Engineer: What is the target?

Analyst: It is ribosomal RNA small subunit methyltransferase G from Flavobacteriales, or possibly one domain of it. What I describe as an effect on binding is a computed prediction, as is every structure, and none is measured.

Engineer: The binder is a nanobody, numbered sequentially along its chain.

The target sequence is MELKKKFPLLSKTQIDKFLLFEKLIKNWNKKVNLISRKDIEFLFERHISYSLSITFFFKFKTATKILDVGTGGGFPGIPLAIFFPNVEFTLIDRTKKKIKVIDSIKEDLKIKNIKTIVGDVKNIKCKFDFILGRAVSKMEKFVPLVKKNILVQKDESGIIYLKGGKLDYEEERFPNLKVFSLKNMFESNFFETKKIVYIPQNDI

The starting design is QVQLVESGGGLVQAGGSLRLSCAASGFTFTGFVMYWYRQAPGKEREWVAAISGVVSYSEYADSVKGRFTISRDNAKNTVYLQMNSLKPEDTAVYYCYVYAGREYWGQGTQVTVSA

Computed backbone of the complex, before any changes:
């Protein structure tokens, strides 16, 4: 009900997958530290809704390829893969245990548009239309790290990043940066400083 | 504060064309995904088209694909729906829509396609 209010184009099937996803993450979090104890009580708001906030500003054509770096418990990758079933997502994390959880959740949710990688993105040679990140590292380190993985030949490609706080580095470095505040998109104070940041490939 | 105002509706014969406009204000129009919906008499409101805010991409309902084109002019804060090869089944009130913290709907513009 509340999910349908915020994301009204979701089908009943997608809503059911988000409800099951929430249950699966909560159960797995008892065994593997995917989400902090403080955040697990606010899982839907702070992780699922936050991940889905990208959909307020982006739609992707069929077969768009997206890399989620440092996906952790599958965020933002899994929520977006449920929302965009015709978009191809690759989820990478260094932690083998976390990727095993994602593989189990992928199977339980019957998600067909996710591939997983255990490893460091520095060793990945594949290229993608978009790179996703959330709380991975400082942008000064993240952008050079993933630059090689962005398709140059596509009309529109780049980095989509979920960030809180100041954007001093980004605003000084990337002239075509796009910033979308989440402050007024949700009722919670959690989003007070949260932003969606888009860095077009041409600025990288 | 957010306002969406549709215009361009009217009466047209089957096979004809109309262009709808949606003037938007009160939010950062350029960044948001914008939508067209329609509601025929006695039916539920249905999605027609969407246009991405950041990347150049548009989606269409199967019933209108190939006949309708959604576009936007960010300088004018306006979304358009070009409707070609109109059919009586396209008769509906057409609504512009955005989610910008909550749902915002325009008042709608009536499109009537005569046989």
């Amino acid at each position: 009900m509340e999910l349908k209010k915020k994301f009204p184009l979701l089908s009943k099937t997608q809503i059911d997958k988000f409800l099951l996803f929430e249950k699966l993450i909560k159960n797995w979090n008892k065994k593997v530290n995917l989400i902090s104890r403080k955040d697990i009580e606010f899982l839907f708001e702070r992780h699922i809704s936050y991940s889905l906030s990208i959909t307020f500003f982006f739609k992707f054509k069929t077969a768009t390829k997206i890399l989620d770096v440092g996906t952790g418990g599958g965020f933002p990758g899994i929520p977006l893969a449920i929302f965009f079933p015709n978009v191809e997502f690759t989820l990478i994390d260094r932690t083998k245990k976390k990727i095993k959880v994602i593989d189990s959740i992928k199977e339980d949710l019957k998600i067909k548009n996710i591939k997983t990688i255990v490893g460091d993105v520095k060793n990945i040679k594949c290229k993608f239309d978009f790179i996703l990140g959330r709380a991975v590292s400082k942008m000064e380190k993240f952008v050079p790290l993933v630059k090689k993985n962005i398709l140059v030949q596509k009309d529109e490609s780049g980095i989509i990043y979920l960030k809180g706080g100041k954007l001093d580095y980004e605003e000084e470095r990337f002239p075509n940066l796009k910033v979308f505040s989440l402050k007024n998109m949700f009722e919670s104070n959690f989003f007070e400083t949260k932003k969606i940041v888009y860095i077009p490939q041409n600025d990288i | 504060q957010v306002q969406l105002v549709e215009s361009g509706g009217g009466l047209v014969q089957a096979g004809g064309s109309l262009r709808l406009s949606c003037a938007a204000s009160g939010f950062t129009f350029t960044g948001f995904v914008m939508y067209w919906y329609r509601q025929a008499p006695g039916k539920e409101r249905e999605w027609v088209a969407a246009i991405s805010g950041v990347v150049s991409y548009s989606e269409y309902a199967d019933s209108v694909k190939g006949r309708f084109t959604i576009s936007r002019d960010n300088a004018k804060n306006t979304v358009y729906l070009q409707m070609n090869s109109l059919k009586p089944e396209d008769t509906a009130v057409y609504y512009c829509y955005v989610y910008a913290g909550r749902e915002y709907w325009g008042q709608g513009t009536q499109v009537t396609v005569s046989a």

Where is the site?

Analyst: It centres on the target's T55 to T62, where a helix runs into a loop. Around that lie K5, K6, P8 and L9 near the N-terminus, the strand residues F130, F180 and Y198, and the loop residues E156 and M185. Each design is compared with the reference, the best so far, initially the starting design.

Engineer: The binder's V33, in CDR1, lies against the target's F56 to K59 and forms a backbone hydrogen bond with F56. With V to I at position 33, does the binder hold on any differently?

Analyst: Yes, it is predicted to lose hold badly. I33 touches the same residues, but that bond disappears, as do those from the binder's S52 and V54 to the target's backbone. The extra carbon probably pushes the backbones apart.

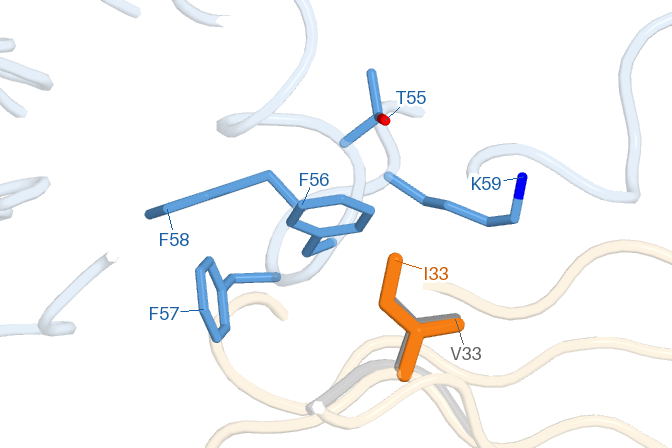
V to I at position 33 beside T55 to K59, with the old side chain gray, the new one orange and the target's residues blue. Throughout, dashed lines are the polar contacts of just the one model drawn; the text follows the consensus of the predictions, so the two can differ.

Engineer: Y35, also in CDR1, rests on the target's L9. Does Y to N at position 35 weaken or strengthen the association?

Analyst: It weakens it in the prediction. N35 hardly reaches L9, and although the binder's S52 gains a hydrogen bond to the target's F57 backbone, that apparently cannot make up for losing a ring against leucine.

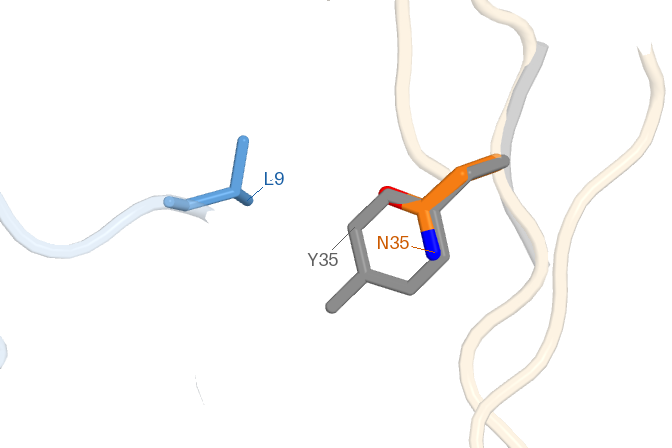
Y to N at position 35, with the target's L9.

Engineer: G53 in CDR2 only grazes the target's F57. Does G to N at position 53 improve binding?

Analyst: No, it is predicted to be roughly neutral, so the reference stays. N53 finds no lasting partner. The binder's V54 loses its contact and backbone bond with F57, which suggests these are dispensable.

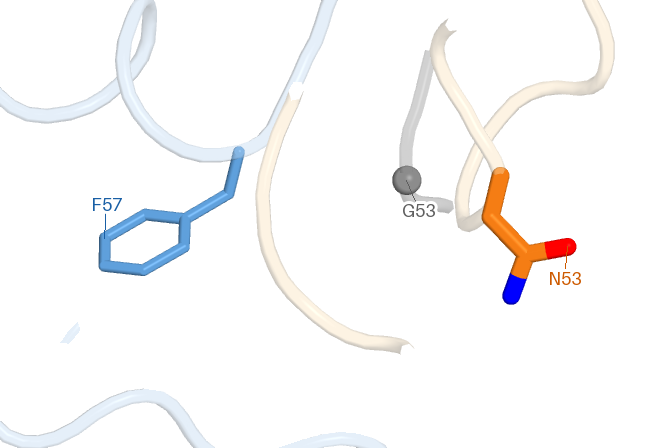
G to N at position 53, with the target's F57.

Engineer: Y57 in CDR2 lies along the target's K59, F60 and K61. Is Y to W at position 57 a neutral change?

Analyst: Yes, neutral as modelled, and it is not kept. W57 retains those contacts and adds a hydrogen bond to the F60 backbone. There seems to be room for the larger ring, but little reward.

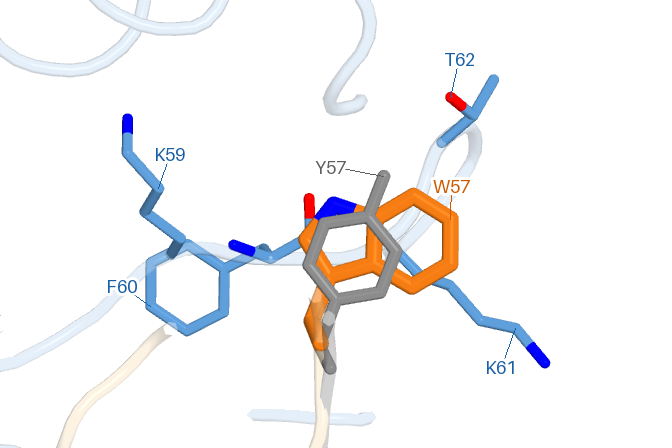
Y to W at position 57, with the target's K59 to T62.

Engineer: G31 in CDR1 brushes the target's F56, F57 and F180. Say what G to P at position 31 does to the interaction.

Analyst: It is expected to loosen it. P31 sits more closely against F57 and F180, and the binder's S52 gains a bond to the F57 backbone, so contacts do not explain the loss. Proline may restrict a loop that needs glycine's freedom.

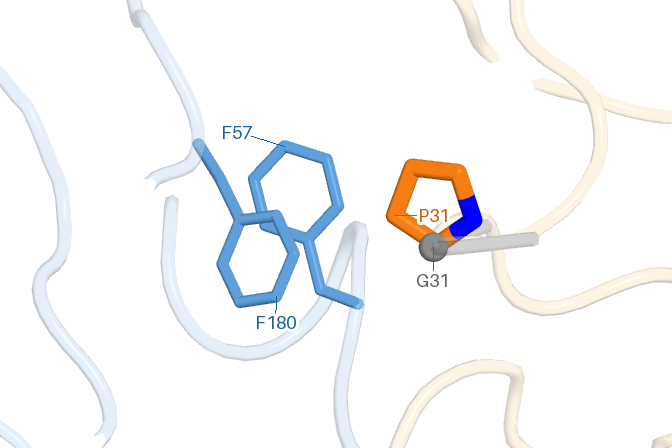
G to P at position 31, with the target's F57 and F180.

Engineer: The binder's E59, in CDR2, forms a salt bridge with the target's K59. How does E to W at position 59 fare against the reference?

Analyst: It fares far worse in the prediction. W59 still touches the lysine but cannot pair with its charge, and the binder's A50 and S52 lose their hold on it too. The acid probably positions K59 for its other partners.

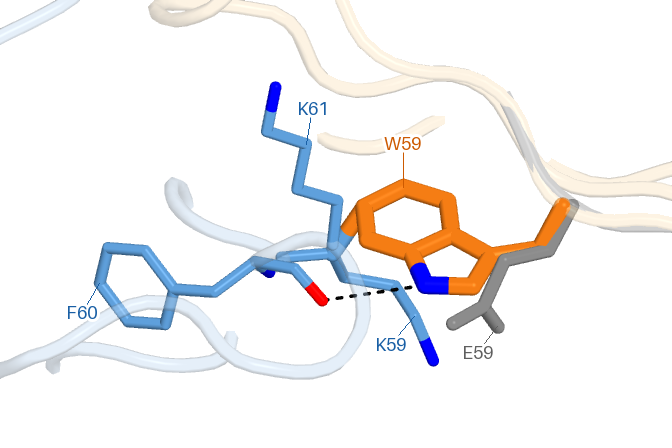
E to W at binder position 59, with the target's K59, F60 and K61.

Engineer: Y99 in CDR3 contacts the target's K5, K6, F56 and M185. If we swap in Y to H at position 99, does the hold change?

Analyst: Not really, the predicted hold is as before, and tyrosine stays. H99 hydrogen-bonds to the K6 backbone and touches K6, F7, P8 and F56, giving up K5 and M185. These and other nearby gains and losses seem to cancel.

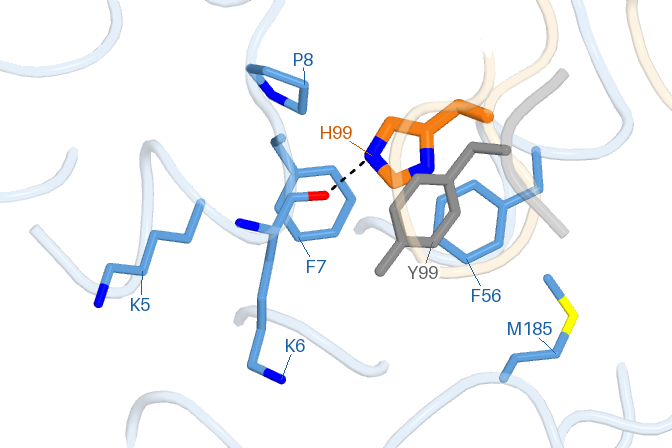
Y to H at position 99, with the target's K5 to P8, F56 and M185.

Engineer: S52 in CDR2 touches the target's K59 and hydrogen-bonds to its backbone. Does S to I at position 52 weaken or strengthen the association?

Analyst: The model says it weakens it. I52 still touches K59, but the bond is gone, and contacts shift elsewhere. A hydrocarbon side chain cannot satisfy a polar backbone group, which is the likely cost.

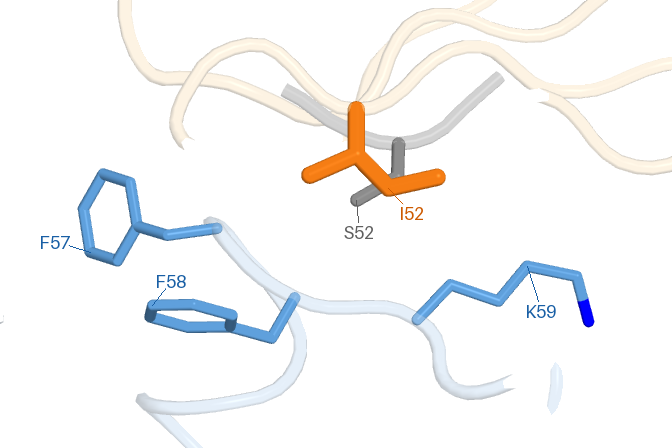
S to I at position 52, with the target's F57, F58 and K59.

Engineer: Back to the binder's Y57, along the target's K59 to K61. Does Y to A at position 57 improve binding?

Analyst: No, predicted binding is about equal, and the reference is unchanged. A57 keeps K59 and F60 but loses K61. With tryptophan also neutral, size seems to matter little here.

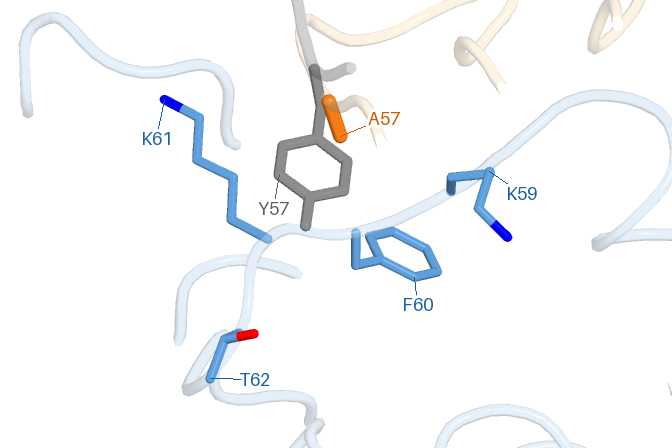
Y to A at position 57, with the target's K59 to T62.

Engineer: Is Y to R at position 57, beside those same target residues, a neutral change?

Analyst: No, it is predicted to be severely detrimental. R57 puts a positive charge near the target's K61. The binder's E59 loses its salt bridge and S52 its bond to K59, bonding to F57 instead. Since both uncharged replacements are tolerated, repulsion is the likely cause.

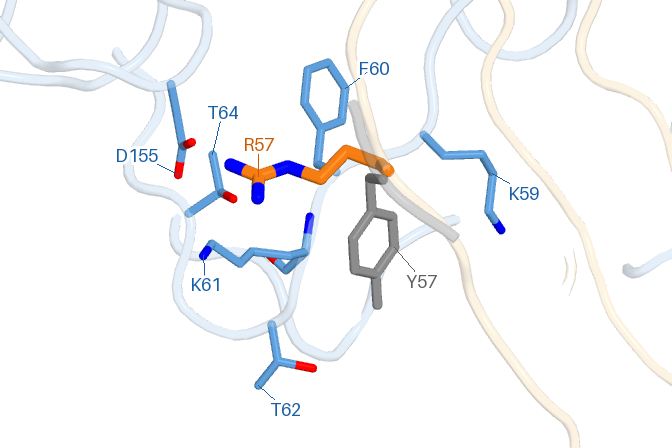
Y to R at position 57, with the target's K59 to T62, T64 and D155.

Engineer: F32 in CDR1 nestles against the target's F57 and M185. Say what F to Y at position 32 does to the interaction.

Analyst: It loosens the modelled interaction. Y32 has the same partners, so the contacts offer no explanation. The added hydroxyl may be poorly accommodated among nonpolar side chains.

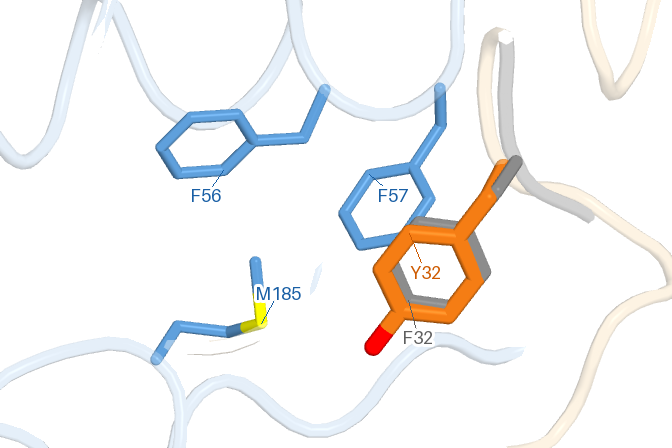
F to Y at position 32, with the target's F56, F57 and M185.

Engineer: Take the binder's S52 again, bonded to the target's K59 backbone. How does S to D at position 52 compare with the reference?

Analyst: It is predicted to fare much worse. No reliable bound arrangement emerges, so there are no contacts to interpret. Despite the nearby lysine, a carboxylate may be costly to bury, and it cannot donate a hydrogen bond to a backbone carbonyl.

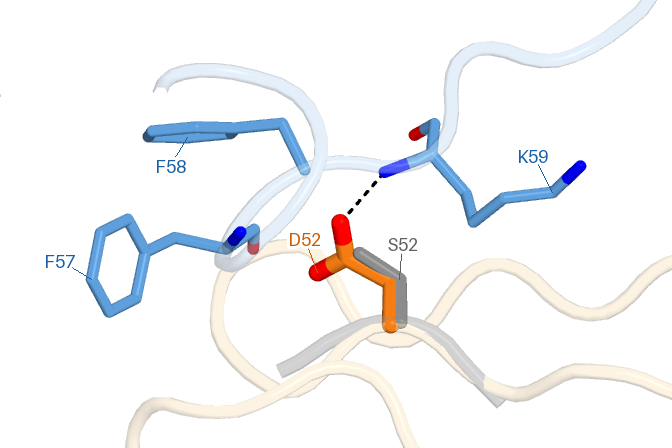
S to D at position 52, with the target's F57, F58 and K59.

Engineer: With S to N at position 52, replacing that same serine beside K59, does the binder hold on any differently?

Analyst: Yes, it is predicted to hold on better, and this design becomes the reference. N52 keeps the contact and backbone bond with K59. The binder's E103 gains the target's P8, while W47 leaves L9 and V54 leaves F57. Serine and asparagine are both uncharged hydrogen-bond donors, unlike isoleucine and aspartate, which may be what this spot needs. Why asparagine wins is less clear.

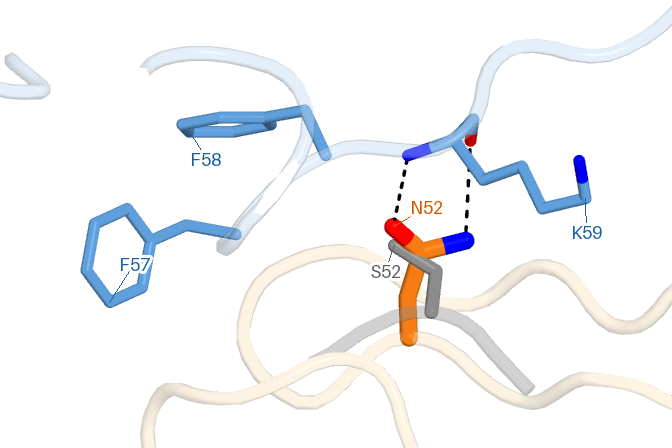
S to N at position 52, with the target's F57, F58 and K59.

Engineer: In this reference, the binder's V33 bonds to the target's F56 backbone and touches F57, F58 and K59. Does V to T at position 33 weaken or strengthen the association?

Analyst: It weakens it sharply in the prediction, leaving no trustworthy placement on the target. Threonine has nearly valine's shape but trades a methyl for a hydroxyl. Together with isoleucine, this suggests that both size and nonpolar character matter.

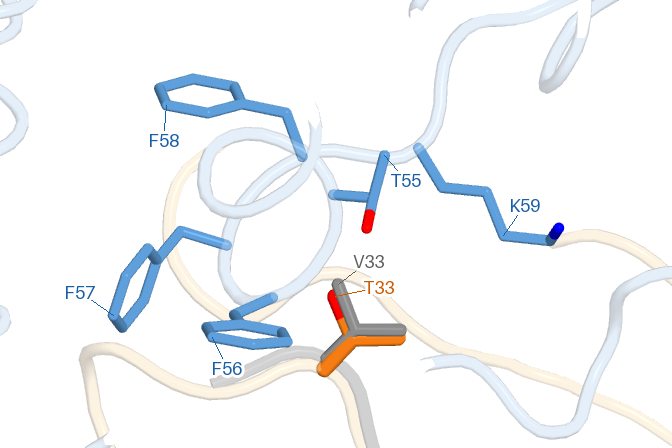
V to T at position 33, laid onto the reference's pose, with the target's T55 to K59.

Engineer: Y97 in CDR3 now only skims the target's P8. Does Y to N at position 97 improve binding?

Analyst: Yes, as computed, so it joins N52 in the new reference. N97 itself makes no steady contact, while the binder's Y99 gains the target's L9 and loses K6. The benefit is probably indirect, with the smaller side chain perhaps letting CDR3 settle differently.

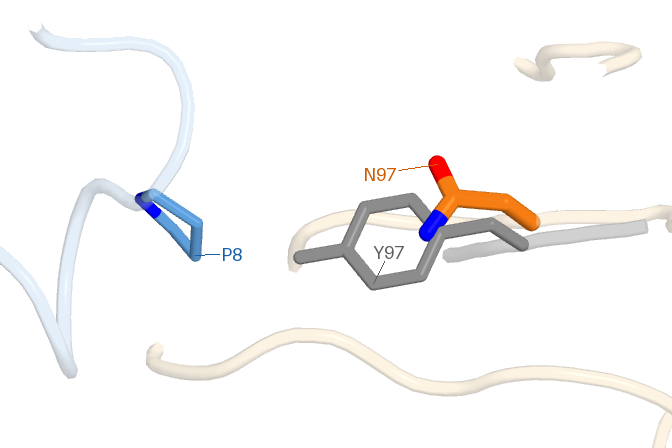
Y to N at position 97, with the target's P8.

Engineer: A100 in CDR3 touches the target's M185. Is A to Y at position 100 a neutral change?

Analyst: No, it is expected to be detrimental. Y100 still meets M185, but other contacts rearrange: the binder's Y35 trades L9 for K59, Y57 loses K59, and Y99 trades P8 for F7. The bulky ring probably shifts how the binder sits.

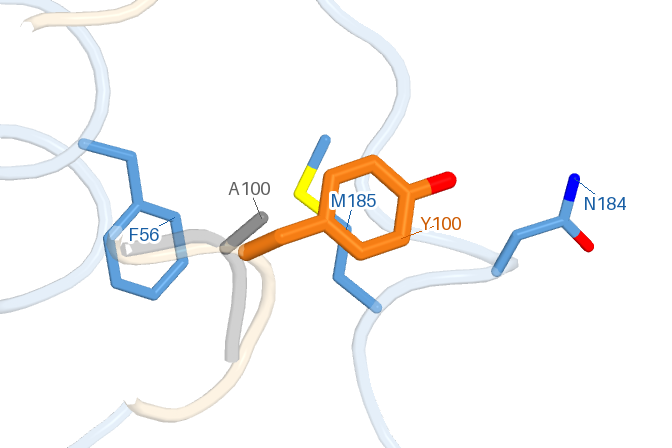
A to Y at position 100, with the target's F56, N184 and M185.

Engineer: Which design is best overall?

Analyst: The one carrying S to N at position 52 and Y to N at position 97. It is predicted to bind far better than the start, with a confidently modelled interface.

Its sequence is QVQLVESGGGLVQAGGSLRLSCAASGFTFTGFVMYWYRQAPGKEREWVAAINGVVSYSEYADSVKGRFTISRDNAKNTVYLQMNSLKPEDTAVYYCNVYAGREYWGQGTQVTVSA

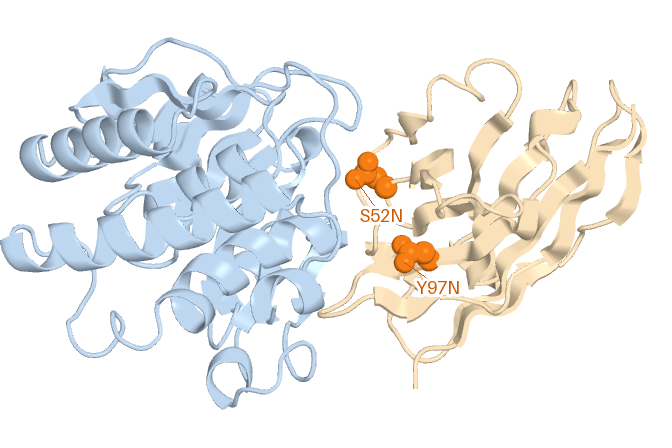
The final complex, with the target pale blue, the binder pale orange and the side chains that differ from the start as orange spheres.

Engineer: So what does this target want from a binder?

Analyst: The predictions favor a close fit along the target's F56 to K61. That means valine at binder position 33, backbone-bonded to F56, and two partners for K59: an uncharged hydrogen-bond donor at 52, preferably asparagine, and glutamate at 59 for the salt bridge.

Around this core they favor the binder's F32 against F57 and M185, Y35 against L9, glycine at 31, alanine at 100 and asparagine over tyrosine at 97. V54 and V55 cover the target's F58 and Y198, though neither is varied. Positions 53, 57 and 99 tolerate some change.

They argue against positive charge at 57, aspartate or isoleucine at 52, a larger or more polar residue at 33, and bulky rings at 59 or 100. Added contacts alone do not reliably bring better predicted binding.